# Designing a minibinder for a phage virion morphogenesis protein

The target is a phage virion morphogenesis protein from Moraxellaceae, possibly a single domain of it.

Target sequence: MLIINLDDRQASQSLSRLLQNAQNSRTIMRGLATELETMTQDNFDSESFGGQAWVRKAFGGSKTLTNTGELRDSITSSATSHTASVGTNMIYARIHHFGGTIRPKTKPFLMFSTPNGFARVKSVTLPARPFLPISPDGQLQSDGDRRLMEVALSALTTGT

Starting binder: MPKIILILFHYPKDGDDIKEAEEEAREEMKKKGFSEEDFEEFKKNAKKFKGGAQLLATIIFKN

Predicted complex (target, then binder):
Amino acid sequence: MLIINLDDRQASQSLSRLLQNAQNSRTIMRGLATELETMTQDNFDSESFGGQAWVRKAFGGSKTLTNTGELRDSITSSATSHTASVGTNMIYARIHHFGGTIRPKTKPFLMFSTPNGFARVKSVTLPARPFLPISPDGQLQSDGDRRLMEVALSALTTGT
Amino acid sequence: MPKIILILFHYPKDGDDIKEAEEEAREEMKKKGFSEEDFEEFKKNAKKFKGGAQLLATIIFKN
């Protein structure tokens, strides 16, 4: 599990002040959740993390292991008065975002689809292709602070 | 000053540690000044993702 603290960031402090004074924090949190989802969809659409291009699939068998379109379609968001979340329940989400090595647990090899049928391999190693707005090492993506603040401010104008 | 925490939550590869991962999240949220009610609300929202969250990014506001 990875937990990131943004308490010392200027944008976090400004957002906290807005939320503390807002009469309808749920509306603001909904707007933040939607923007987190939009950032995620932008990363899939541009094949980048906040404008930093994902590693190309020079040696990739990974195209057939993970269905990026299905992963993209599984992204949803949720909000409460205190939380704004974006995420997915797809089993390959972690390996896509963080990268790493996949090994079979009970079988002698992995099986996955290719254009020519099924492939069998003992293991597969994938590069990180981060899509959620938080990097694998716990940093908010480029422009994340600005985008979240802009959305929070816009939500205030609708919650008079 | 109110605190905002950005959480990248993921379950362990083996899935056997779901309860341990949730307890780690509970303790970290407690350290950041969040109540047990805040943690249960976070868990409830995480479950809204089909079959539970495999990967989740969350902004948590605490006044």

All structures and binding outcomes here are computed predictions, and none has been measured.

## Helix 2 and the two strands

The first variant combines N45A in the binder's helix 2 with T58S in strand 2. Its predicted affinity for the target increases. A45 gives up asparagine's hydrogen bonds to target S78 and T83, while S58 keeps the bond to target S85 with less bulk. Smaller side chains may let the surfaces settle together, though neither substitution is tested alone. This variant becomes the parent.

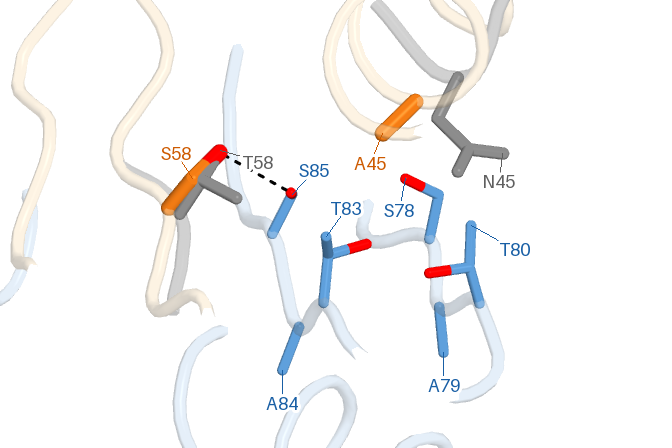
N45A and T58S beside target S78, T83 and S85, with old side chains gray, new ones orange and target residues blue. Here and below, any dashes link polar atoms that lie close in one sampled model; the description keeps to bonds found in a majority of the models.

I5S in strand 1 and K32Q in helix 1 would seem to leave predicted affinity about where it was. S5 loses isoleucine's packing against target I4 and L6, and residue 32 shifts from target I4 to I3. Binder I4 gains backbone hydrogen bonds to target L6 and D7, perhaps compensating. The parent stays.

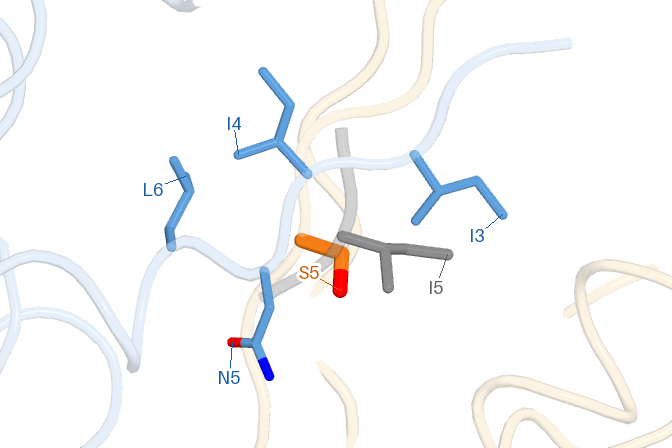
I5S beside target I3, I4, N5 and L6.

With L8W in strand 1, modelled affinity is lower than the parent's. Leucine pairs with the backbone of target I3 and contacts I3 and F98. Tryptophan retains only the I3 packing, and binder H10 loses its backbone bond to target M1. The large ring probably disturbs the strand pairing.

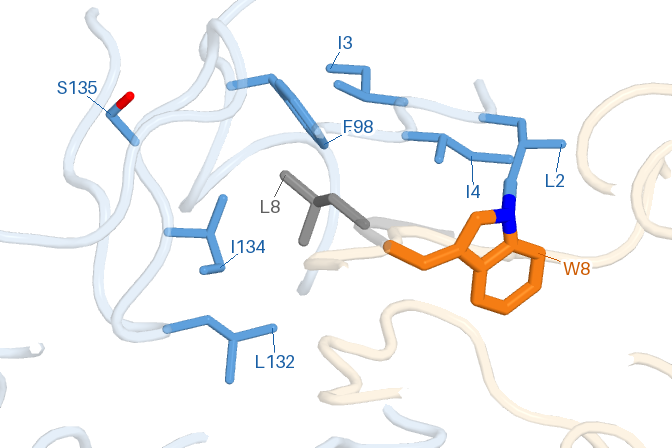
L8W among target I3, F98, L132 and I134.

With L6Y in strand 1 and I60L in strand 2, the binder is expected to bind far less tightly. L6 pairs with the backbone of target N5 and lies against D7, I134, Q139 and L140. In the shifted pose, Y6 contacts target V86 and I134, and residue 60 moves from target T83 to M1. Tyrosine may be too large here, but either substitution could be responsible.

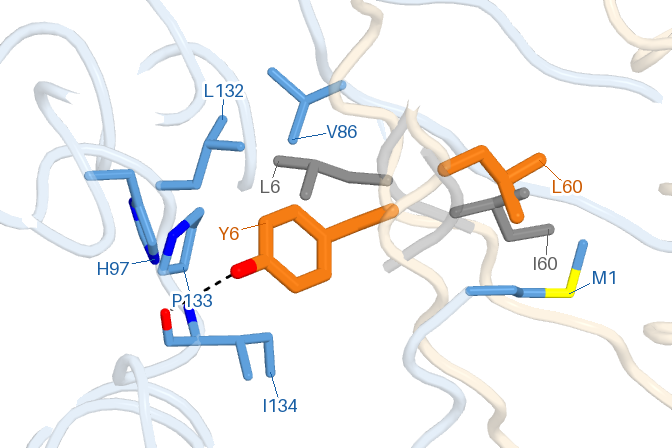
L6Y and I60L near target M1, V86 and I134, with the old binder laid onto the new pose.

Next come L56S and A57G, both in strand 2. Predicted affinity falls sharply, and the binder can no longer be placed reliably. In the parent, L56 only grazes the target, whereas A57 pairs with target V86 and rests against L132 and I134. Glycine removes that methyl group and may loosen the strand, while losing L56 could affect the binder's own fold.

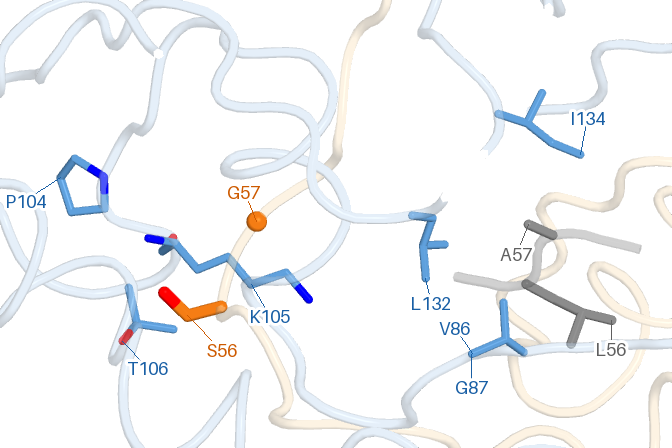
L56S and A57G near target V86, L132 and I134, with the variant laid onto the parent's pose.

## The approach to strand 2

K48P in helix 2 and A53S in the following loop appear to leave predicted affinity higher. P48 keeps the contact with target S78 and removes a positive charge near target R26. Residue 53 makes only glancing contact before and after. Elsewhere, binder L8 reaches target I134 and binder E41 bonds to the backbone of target H82. These contacts do not reveal which substitution matters, and both pass into the new parent.

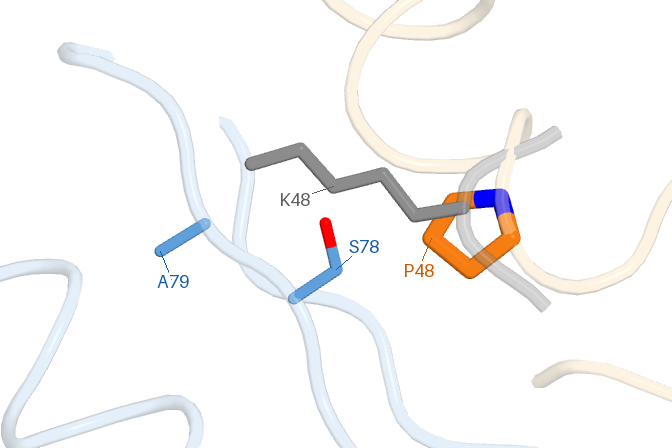
K48P beside target S78 and A79.

The Q54G variant, altered in the same loop, again has higher modelled affinity than its parent. Glutamine's contact with target N89 largely disappears, while binder L8 gains target L132 and binder K44 gains target T80. Glycine's flexibility may help the adjoining strand seat itself. G54 is carried forward.

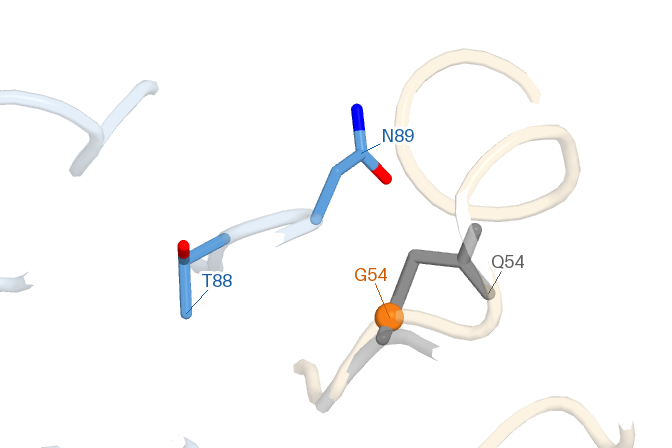
Q54G beside target T88 and N89.

## Strand 1 and the helices

With K3M in the N-terminal loop and L8F, the binder is expected to bind much less tightly. M3 keeps its contact with target L6 and adds a backbone bond to S16. F8 stays paired with target I3 but trades packing against it for H97, and binder I4 and I5 both lose contacts. Together with L8W, this suggests that aromatic rings fit poorly at position 8, although K3M may contribute.

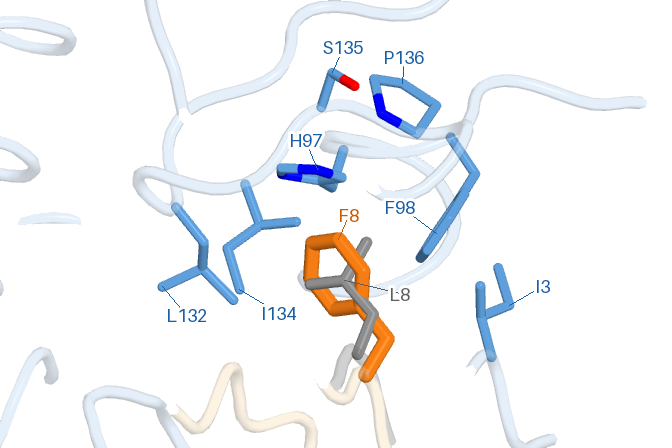
L8F among target I3, H97, F98, L132 and I134.

The variant with H10W in strand 1 and E41L in helix 2 has decreased predicted affinity. W10 keeps its contacts with target M1 and R94 and adds I3 and F98, while binder L8 loses target I3 and L132. L41 still touches target H82 but cannot form glutamate's hydrogen bonds to T80 and H82. Either crowding of L8 or the lost bonds could explain the drop.

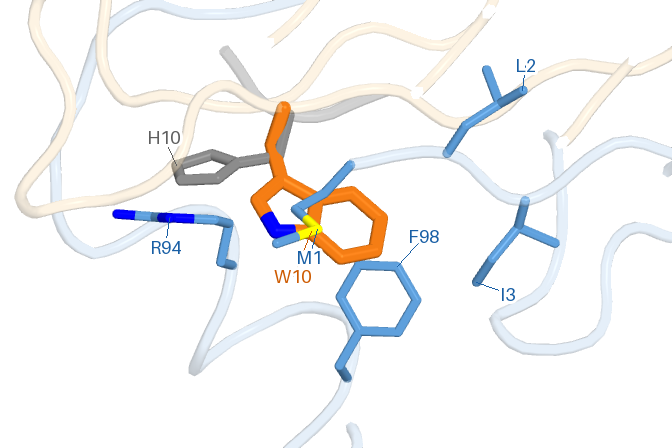
H10W beside target M1, I3, R94 and F98.

K32Q together with A45E would seem to leave predicted affinity far lower. Q32 largely lets go of target I4. E45 hydrogen-bonds to target S78 and the A79 backbone, but loses alanine's contact with T83, and binder L8 leaves target L132 and I134. Since K32Q was tolerated in an earlier pairing, suspicion falls on the longer, charged side chain at 45.

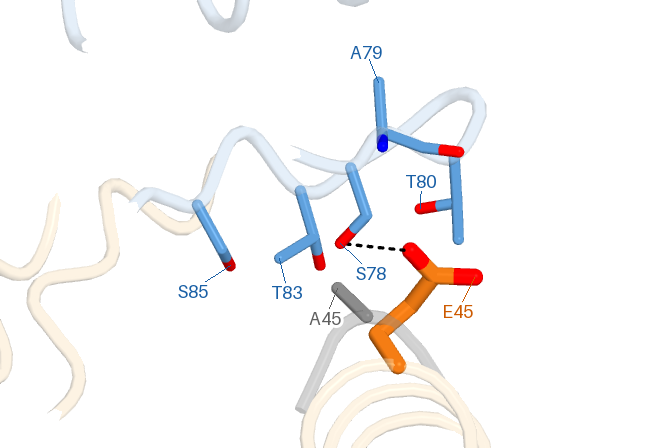
A45E beside target S78, A79, T80 and T83.

## Strand 2 and its neighbors

Compared with the parent, the A57Y variant has much lower computed affinity. Tyrosine preserves the backbone bond to target V86 and reaches L36, P133 and L140, but loses L132. Binder L6 meanwhile loses target Q139 and L140. The ring apparently intrudes on space that strand 1 uses, so its extra contacts come at a cost.

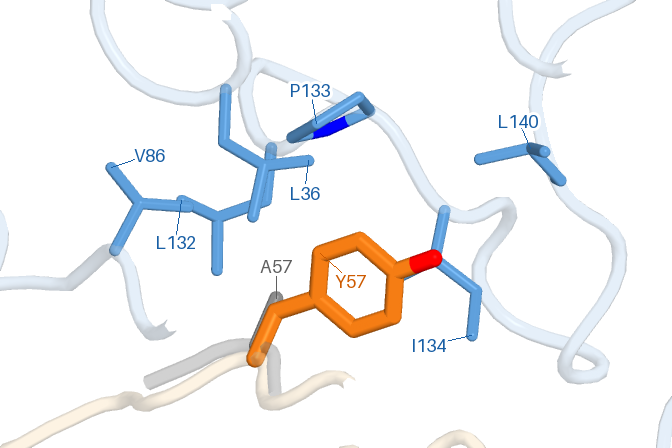
A57Y among target L36, V86, L132, I134 and L140.

With F42A in helix 2 and N63D at the C-terminus, the binder is expected to bind far less tightly. F42 only brushes target T83, and A42 has no stable contact, so any effect there may come through the binder's fold. D63 loses asparagine's hydrogen bond and packing with target H82, and merely skims Q20. The two effects cannot be separated.

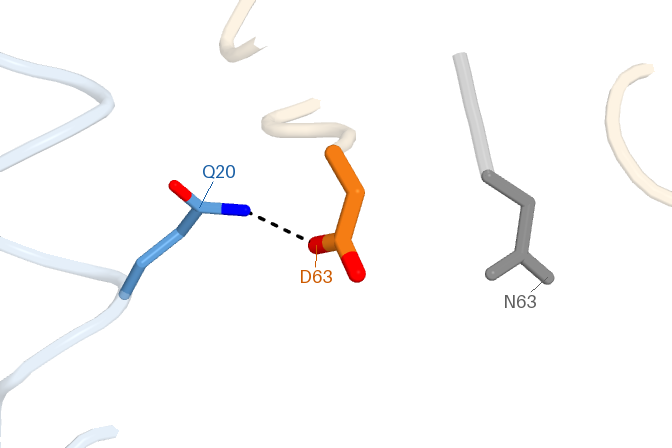
N63D near target Q20, with the old binder laid onto the new pose.

## Helix 2 and the flanking contacts

P48K restores the original lysine, and predicted affinity is roughly maintained. Both residues make a backbone bond to target N89, and lysine adds a bond to the backbone of target S77. Proline therefore seems inessential, which hints that A53S mattered in the earlier pair. The parent keeps P48.

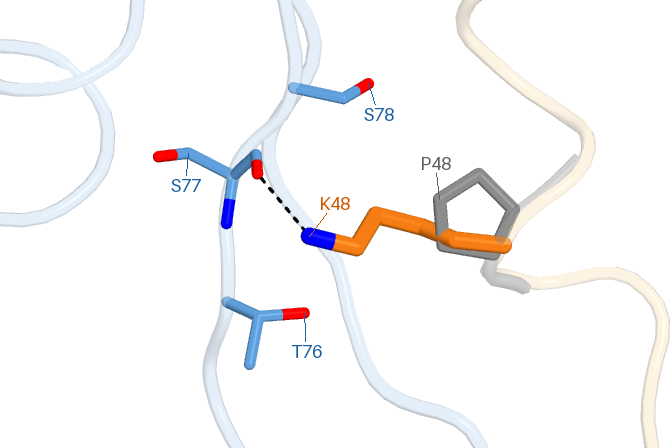
P48K beside target T76, S77 and S78.

E41P appears to leave modelled affinity far lower. Glutamate's hydrogen bonds and packing with target T80 and H82 vanish, leaving proline in faint contact with T83. Proline may also distort helix 2. As with E41L, losing these polar contacts accompanies a predicted decline.

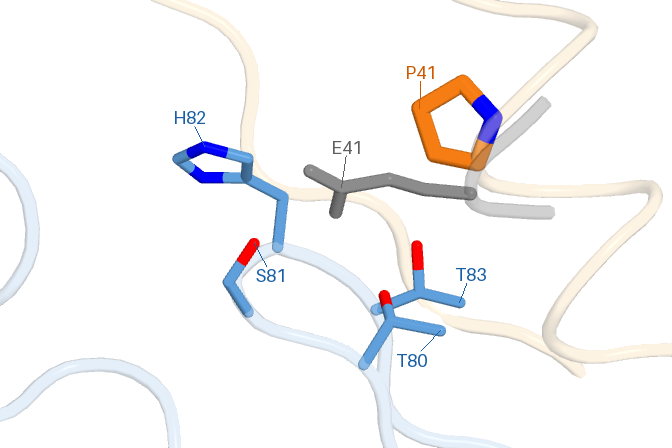
E41P beside target T80, H82 and T83.

For I5V combined with G52I, in the loop before strand 2, predicted affinity is lower than the parent's. V5 keeps target I4 but loses L6. I52 turns a marginal approach to target I91 into real packing, while binder K44 loses target T80. Position 5 tolerated serine earlier, so stiffening of the loop is the likelier cause, though that remains an inference.

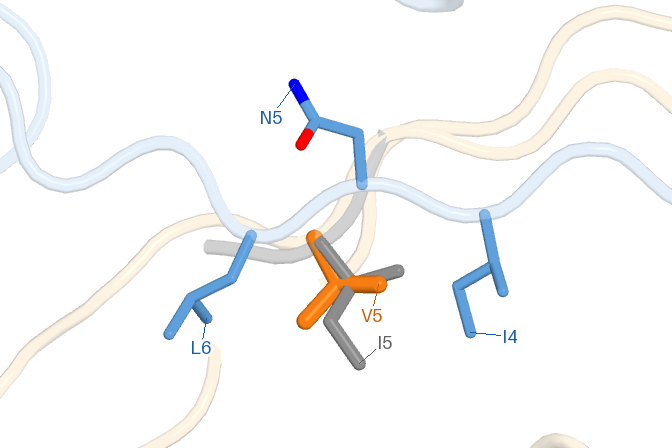
I5V beside target I4, N5 and L6.

With A45V and K50L, both in helix 2, the binder is expected to bind much less tightly. V45 keeps target T83 but loses the backbone bond to S78, while residue 50 remains only marginally in contact with target N89. Binder L8 again leaves target L132 and I134. A branched side chain at 45 may hold the helix away, but K50L is not ruled out.

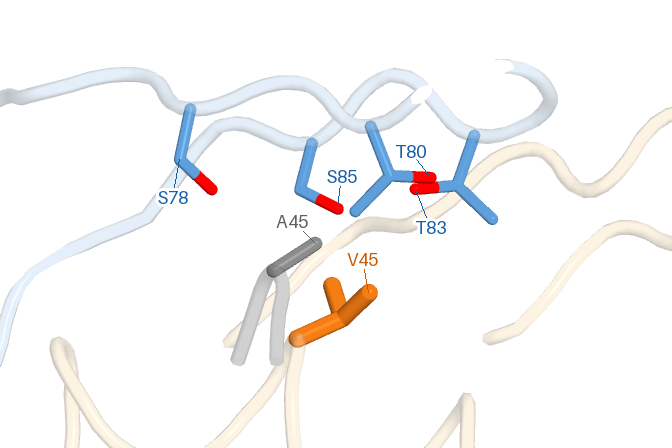
A45V beside target S78, T80, T83 and S85.

## The interface as a whole

The best design carries N45A, K48P, A53S, Q54G and T58S. Its interface is modelled with confidence, and it is predicted to bind far better than the starting binder.

Final binder: MPKIILILFHYPKDGDDIKEAEEEAREEMKKKGFSEEDFEEFKKAAKPFKGGSGLLASIIFKN

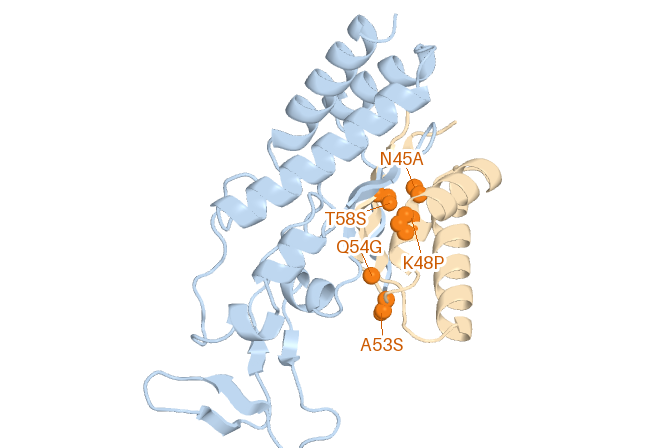
The final complex, with the target pale blue, the binder pale orange and side chains that differ from the start as orange spheres.

The predictions favor a binder that pairs two strands with the target's backbone. Binder residues 4, 6, 8 and 10 pair with target D7, N5, I3 and M1, and binder residues 55, 57, 59 and 61 with target T88, V86, A84 and H82. Binder F49, L55, I59 and F61 supply hydrophobic packing, although they were never varied.

Around target I134, the models prefer modest aliphatic side chains: leucine at binder positions 6 and 8 and alanine at 57. Aromatics there are best avoided, with the clearest evidence at 8 and 57. Near target T80 and H82, the models favor a hydrogen-bonding glutamate at binder position 41 over leucine or proline. Glycine is favored at 54, and paired substitutions more tentatively support alanine at 45, glycine at 52, serine at 53 and 58, and keeping F42 and N63. Position 48 accepts proline or lysine. Added bulk that displaces neighboring contacts is consistently predicted to weaken binding, even when it makes new contacts of its own.